Engineer: A tryptophan on a strand stands out at this site, with another in a loop. The target is a cellulose binding domain-containing protein from Pseudonocardiaceae, possibly just one domain of it.

Target sequence: MATARVTSSWQGGFQADVTVTNTGTARLNGWTVTWAKSGDQTINSLWNGRLTQTGTSVSVDDVGWNGTLAPGASGSFGYTASGATSTPELTCRVR

Starting antibody Fv: VH: EVKLEESGGGLVQPGGSMKLSCVASGFEVEYVPVNWVRQSPEKGLDWVAEIRDGVNGPVTHYAESVKGRFTISRDDSKNSVYLQMNNLRPEDTGIYYCTPKLGDLYYWGQGTLVTVSA VL: DVVMTQTPLSLPVSLGDQASISCRSSQSLSYNGVPYFLHWFLQKPGQSPKLLIYKGSNRASGVPERFSGSGSGTDFTLKISRVEAEDLGVYFCSQDLNFRWTFGGGTKLEIK

Computed backbone of the complex, before any changes:
Amino acid sequence: MATARVTSSWQGGFQADVTVTNTGTARLNGWTVTWAKSGDQTINSLWNGRLTQTGTSVSVDDVGWNGTLAPGASGSFGYTASGATSTPELTCRVR
Amino acid sequence: EVKLEESGGGLVQPGGSMKLSCVASGFEVEYVPVNWVRQSPEKGLDWVAEIRDGVNGPVTHYAESVKGRFTISRDDSKNSVYLQMNNLRPEDTGIYYCTPKLGDLYYWGQGTLVTVSA
Amino acid sequence: DVVMTQTPLSLPVSLGDQASISCRSSQSLSYNGVPYFLHWFLQKPGQSPKLLIYKGSNRASGVPERFSGSGSGTDFTLKISRVEAEDLGVYFCSQDLNFRWTFGGGTKLEIK
Repeated sequence: MATARVTSSWQGGFQADVTVTNTGTARLNGWTVTWAKSGDQTINSLWNGRLTQTGTSVSVDDVGWNGTLAPGASGSFGYTASGATSTPELTCRVR
Repeated sequence: EVKLEESGGGLVQPGGSMKLSCVASGFEVEYVPVNWVRQSPEKGLDWVAEIRDGVNGPVTHYAESVKGRFTISRDDSKNSVYLQMNNLRPEDTGIYYCTPKLGDLYYWGQGTLVTVSA
Repeated sequence: DVVMTQTPLSLPVSLGDQASISCRSSQSLSYNGVPYFLHWFLQKPGQSPKLLIYKGSNRASGVPERFSGSGSGTDFTLKISRVEAEDLGVYFCSQDLNFRWTFGGGTKLEIK
């Protein structure tokens, strides 16, 4: 399960954190979070994740140290974007 | 396990130059914000610079006191972060720490001492 | 830059006492009441600083429950419920809003 939260907002941009939580009963050995950018958003910087963008599709893979999650554990990444402040609907695929 | 090894400090005269290195293991510097922070008795802890990933190459930020004189950089193939320091002043004296932020957690190396004195 | 003002500069205590350290920022470090950008560090004698509390109230791994952080906006407090010898050192608050990290002046926790 992945949840985005805006942590700071300014004119023309914002910063958000994404938390990936293992809500299951088995250990996870990696994750990928995907979403569609809304409006005219542009991702400017992303950390603690491996970013891939295609059109409006955004995909973020774990970077190893934050991808192995015991049940109830969480990993995270953060990013900045330009455009209107919003929290996207996230899809999380796990391994 | 996260490990950091700073090096390159020493004694230098005002106006001189010096390059610090931070070799990391346990994570890839490409994907992690990494800072340099210095410490002196007069100023305490004093943030110097940050490098982090951006969509068009690395993004950097600098404290005003070092802008134009210091350059932070990284070499992803060597998993290392550098601080090039030019036109050094006595007030740049201190212990320089490499401080990556993994998720919500800041880590600190043991530091390397830079002394700027005539 | 955001100015961090820390009080007291020196805090002498007896072992077992409660200790309280205050930190004030020149700008809000909170978004929707959550202090995402306020962090506390402890530097023990002869050591590098280590993360103690992040995002106002979250203890870093291995940090005992006697440490607690509170506050939001511009006013923050670190409390130690029962000081032990291993807690002695210098405590720093910090903020990393807008990718510009600044620190308080430090509070030295020492034995009376």

Analyst: Those tryptophans are W47 and W65. Numbering is sequential along each chain; H: and L: mark the antibody's heavy and light chains, and target residues have no prefix. Every structure and outcome here is computed, not measured. Each candidate is compared with the parent sequence, the best design so far.

Engineer: Is the candidate with H:Y31→F and L:F99→Y predicted to bind worse?

Analyst: Yes, far worse. In the parent, H:Y31 in CDR-H1 hydrogen-bonds to R50, rests against R50 and V63, and pairs backbones with N48. L:F99 in CDR-L3 lies against Q15, W47 and T80. One ring loses a hydroxyl, the other gains one, and no reliable pose emerges. This pair alone cannot tell us which is responsible.

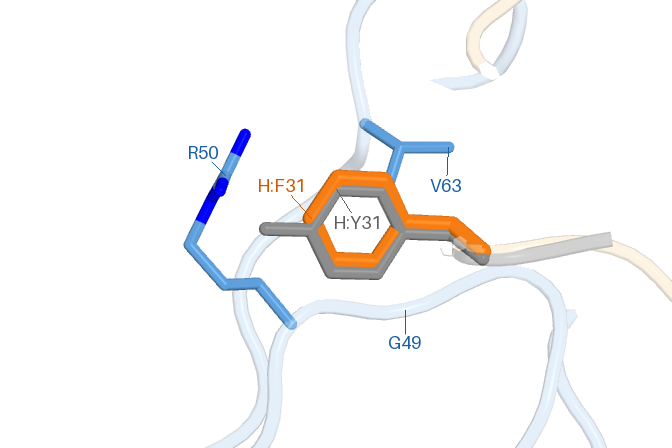
H:Y31→F near G49, R50 and V63, with the old side chain gray, the new one orange and target residues blue. Dashes in these pictures mark polar contacts in a single prediction; the discussion ignores those that don't recur across predictions.

Engineer: Is predicted binding lower or higher after H:L102→W?

Analyst: Much lower. This CDR-H3 leucine sits against W65, and with tryptophan the complex has no dependable placement. The bulky indole may not fit where leucine does.

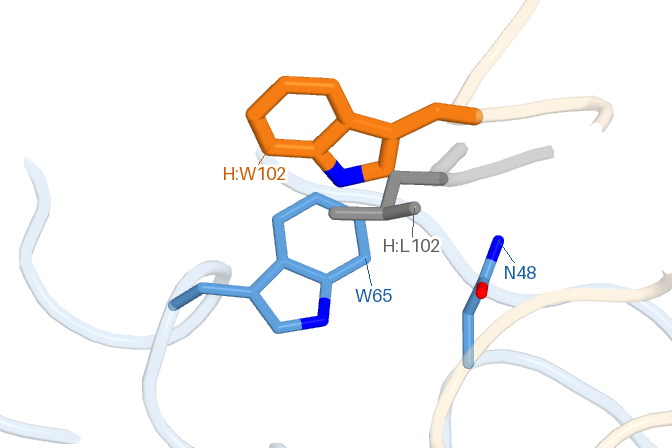
H:L102→W beside N48 and W65.

Engineer: Do H:D53→N and H:V55→F, both in CDR-H2, bring stronger predicted binding?

Analyst: Yes, stronger. H:D53 only grazes S45 and L46, whereas the neutral asparagine makes a backbone hydrogen bond with S45. H:F55 keeps valine's backbone pairing and packing with N44, but trades I43 for Q53. Neither substitution can take the credit yet, and both enter the parent sequence.

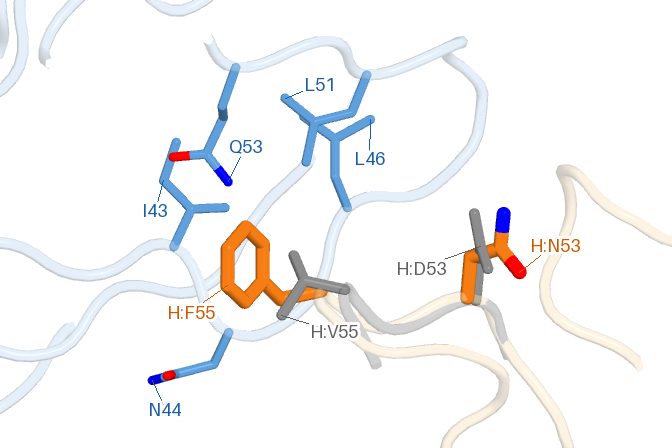
H:D53→N and H:V55→F with I43, N44, L46, L51 and Q53.

Engineer: Does H:Y31→E cost us any predicted binding?

Analyst: Yes, a great deal, and no trustworthy pose remains. Glutamate could in principle pair with R50, but it lacks the broad ring that covers R50 and V63. I infer that charge cannot replace that packing.

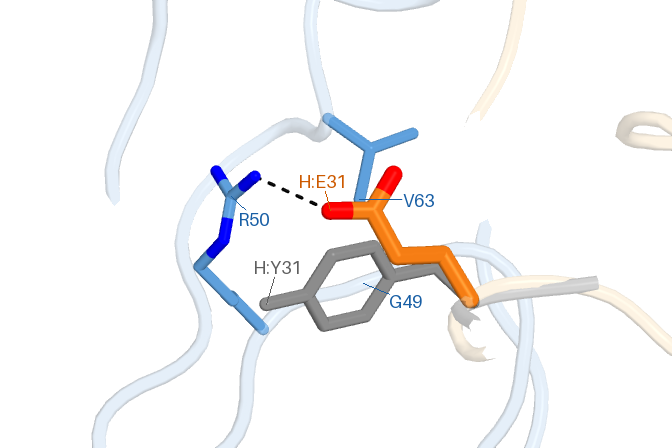
H:Y31→E near G49, R50 and V63.

Engineer: Is the H:P33→G candidate expected to bind worse?

Analyst: Yes, much worse. This CDR-H1 proline lies against W47, and the glycine version has no convincing pose. Proline offers aromatics a nonpolar ring and stiffens the backbone, so glycine probably sacrifices both surface and shape.

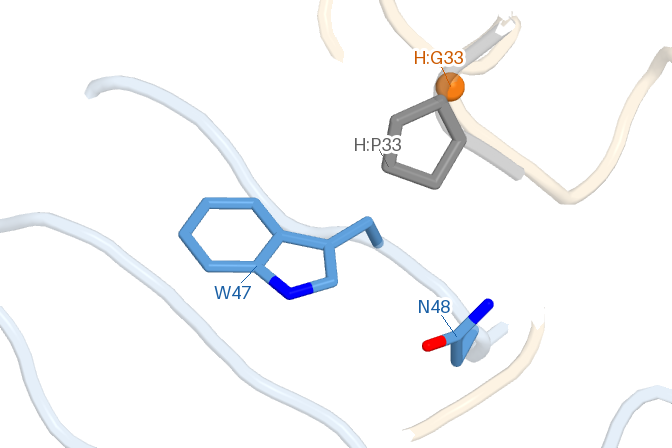
H:P33→G, laid onto the parent's pose, with W47 and N48.

Engineer: Is modelled binding lower or higher after H:V32→T with H:P33→R?

Analyst: Far lower. H:V32 brushes N48 and W65, while threonine holds no consistent contact. Arginine still reaches W47, and H:R52 picks up S45. However, H:F55 loses its packing on N44, L:F99 leaves Q15, and the salt bridge from L:K55 to D17 breaks. That suggests a shift across both chains, which I cannot assign to either substitution alone.

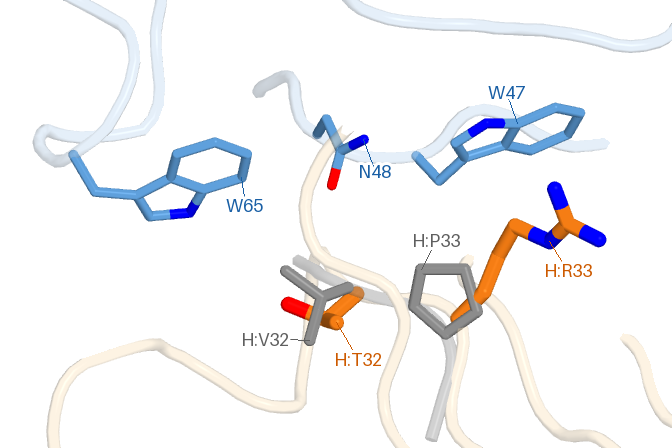
H:V32→T and H:P33→R with W47, N48 and W65.

Engineer: Does L:F37→G bring stronger predicted binding?

Analyst: No, it weakens sharply. This CDR-L1 ring covers T7, S8 and Q15, and glycine keeps no lasting hold on them. L:Y31 also loses S8, and L:F99 loses Q15 and W47, so the ring probably supports its aromatic neighbours too.

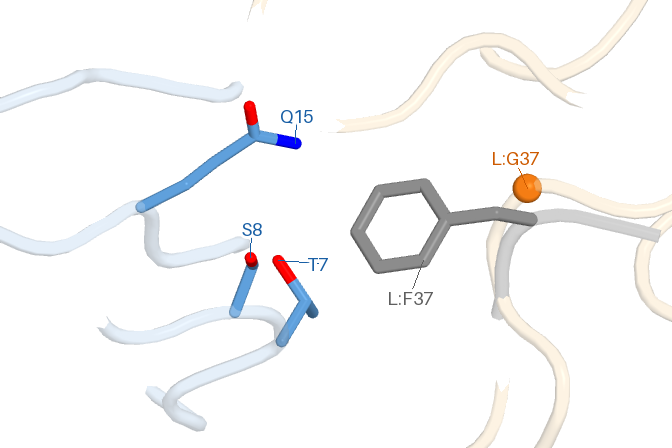
L:F37→G with T7, S8 and Q15.

Engineer: Does H:F27→E cost anything in computed binding?

Analyst: Yes, the loss is large. The phenylalanine only skims W65, and glutamate actually lies against it, but the salt bridge between H:E28 and R50 disappears. Perhaps the ring shapes CDR-H1, or the adjacent negative charges disturb the loop.

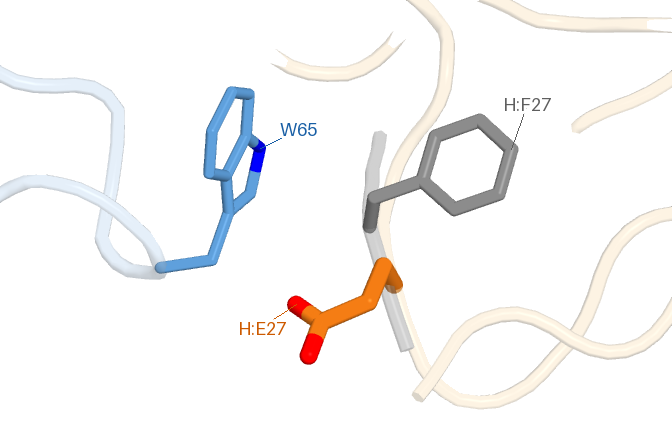
H:F27→E beside W65.

Engineer: Is the L:Y36→M candidate predicted to bind worse?

Analyst: Yes, far worse. The CDR-L1 tyrosine rests on T7, while methionine meets R5 instead. A flat ring may suit this strand better than a flexible chain, though that exchange hardly explains so large a drop.

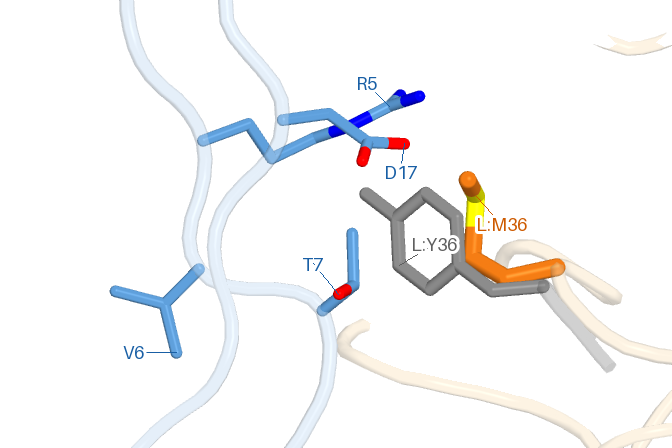
L:Y36→M with R5, V6, T7 and D17.

Engineer: Is predicted binding lower or higher after H:F55→V?

Analyst: Higher. Restoring valine gives up Q53, recovers I43 and retains the packing and backbone pairing with N44. A compact, branched side chain seems to suit this strand better. This becomes the parent sequence, and since it differs from the start only by H:D53→N, that substitution evidently helps by itself.

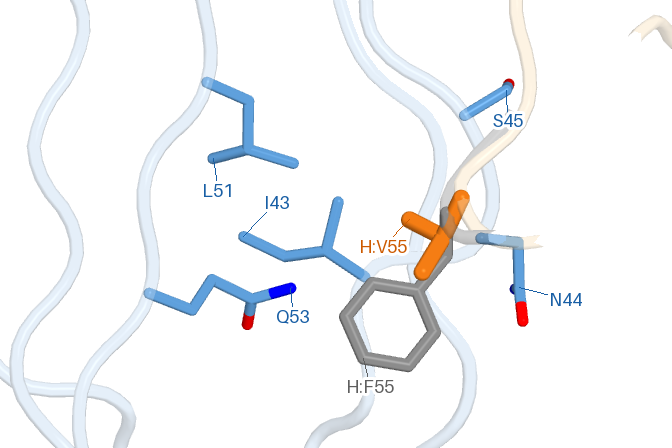
H:F55→V with I43, N44, S45, L51 and Q53.

Engineer: Does H:G103→D bring stronger modelled binding?

Analyst: No, it roughly matches the parent. In CDR-H3, glycine just brushes N48, W65 and S76. Aspartate settles against W65 and S76 and hydrogen-bonds to the serine's side chain and backbone. The cost of stripping water from a charge may cancel those gains. Glycine stays.

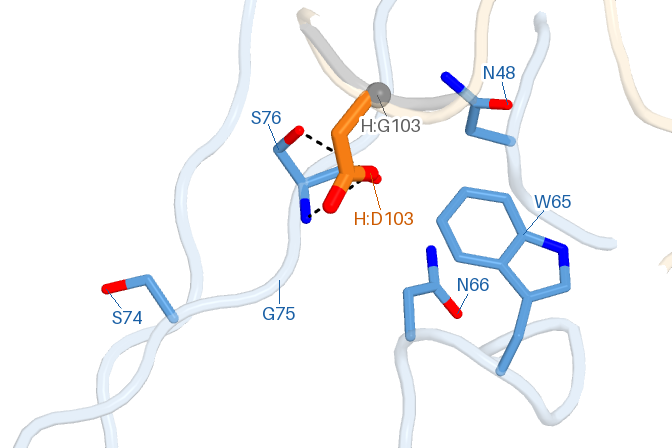
H:G103→D with N48, W65, N66, S74, G75 and S76.

Engineer: Does H:N53→Q cost us any predicted binding?

Analyst: Yes, binding is lost. In this parent, asparagine touches S45 and L46 only lightly. The longer glutamine reaches L46 and W47 and hydrogen-bonds to the G49 backbone, but H:V55 loses its backbone pairing with N44. The extra length plausibly pushes CDR-H2 out of position.

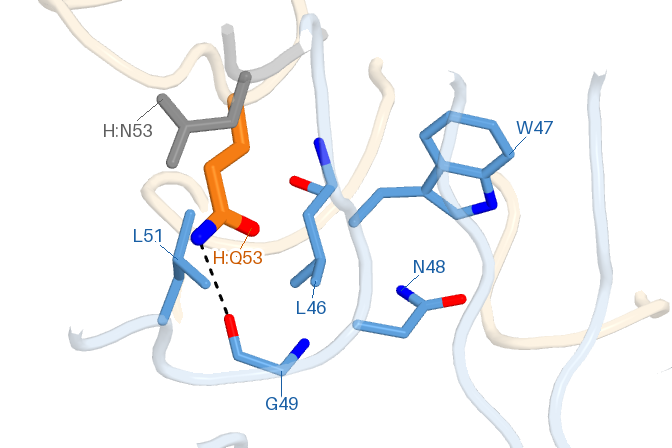
H:N53→Q with L46, W47, N48, G49 and L51.

Engineer: Is the H:L102→I candidate expected to bind worse?

Analyst: Yes, worse, though less severely than with tryptophan. Both isomers lie against W65, so the contacts don't explain it. Isoleucine branches closer to the backbone, and the two results together suggest a preference for leucine's particular shape.

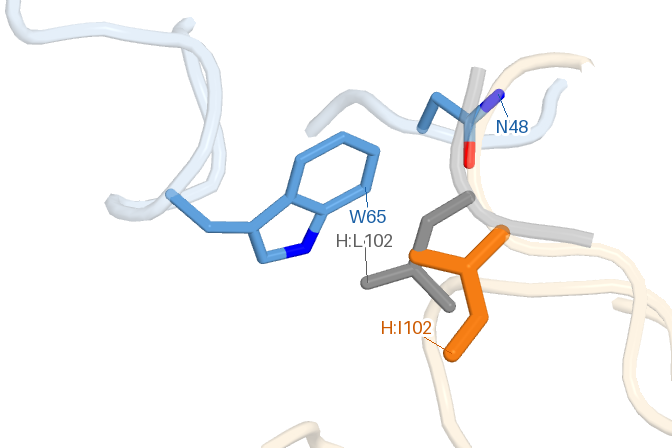
H:L102→I beside N48 and W65.

Engineer: Is computed binding lower or higher after L:F99→Y alone?

Analyst: Much lower. Phenylalanine nestles against Q15, W47 and T80, while tyrosine makes no stable contact. There may be no room or partner for its hydroxyl. This could account for the earlier result with H:Y31→F, whose own effect remains unknown.

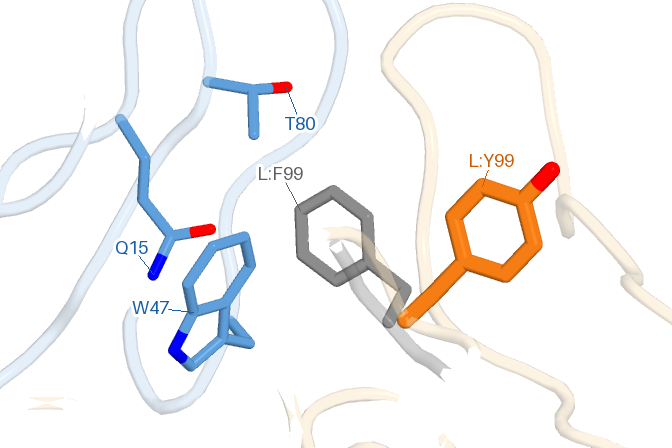
L:F99→Y with Q15, W47 and T80.

Engineer: Does H:R52→F bring stronger predicted binding?

Analyst: Yes, stronger. Arginine in CDR-H2 leans on W47; phenylalanine covers both W47 and S45, and H:N53 gains backbone pairing with L46. A neutral ring probably fits the indole better here and lets the loop settle along the strand. The substitution is kept.

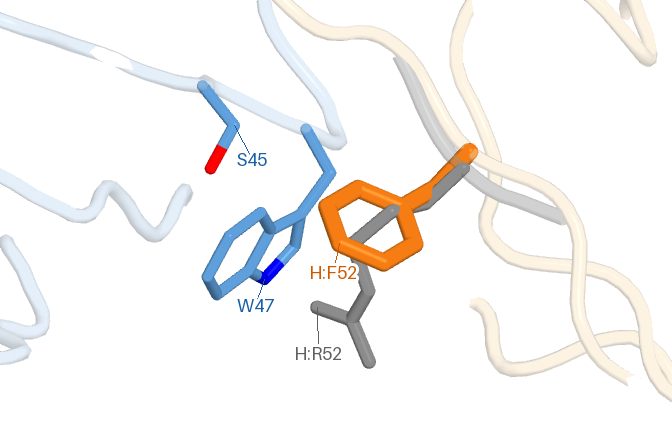
H:R52→F with S45 and W47.

Engineer: Which design is best overall?

Analyst: That one, carrying H:R52→F and H:D53→N. It is predicted to bind far better than the start, with a confidently modelled interface.

Final sequence: VH: EVKLEESGGGLVQPGGSMKLSCVASGFEVEYVPVNWVRQSPEKGLDWVAEIFNGVNGPVTHYAESVKGRFTISRDDSKNSVYLQMNNLRPEDTGIYYCTPKLGDLYYWGQGTLVTVSA VL: DVVMTQTPLSLPVSLGDQASISCRSSQSLSYNGVPYFLHWFLQKPGQSPKLLIYKGSNRASGVPERFSGSGSGTDFTLKISRVEAEDLGVYFCSQDLNFRWTFGGGTKLEIK

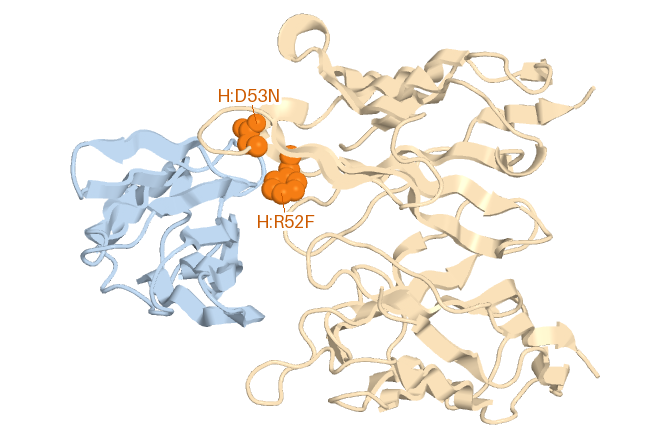
The whole final complex, with the target pale blue, the binder pale orange and side chains that differ from the start as orange spheres.

Engineer: What does this target want from a binder?

Analyst: The predictions favor nonpolar rings around W47: H:F52, H:P33 and L:F99. Along the strand from I43 to L46, they favor a short, neutral amide at H:N53 and a compact H:V55, both pairing backbones with the target. W65 is met by H:V32 and prefers leucine at H:L102. H:Y31 covers R50 and V63, while L:Y36 and L:F37 supply aromatics over T7 and S8, alongside L:Y31. The salt bridges from H:E28 to R50 and L:K55 to D17 persist, though neither is tested directly.

They disfavor glycine in place of H:P33 or L:F37, glutamate in place of H:F27 or H:Y31, methionine at L:Y36, a hydroxyl on L:F99, and extra bulk at H:N53, H:V55 or H:L102. New hydrogen bonds alone promise little, especially when existing backbone pairing is lost.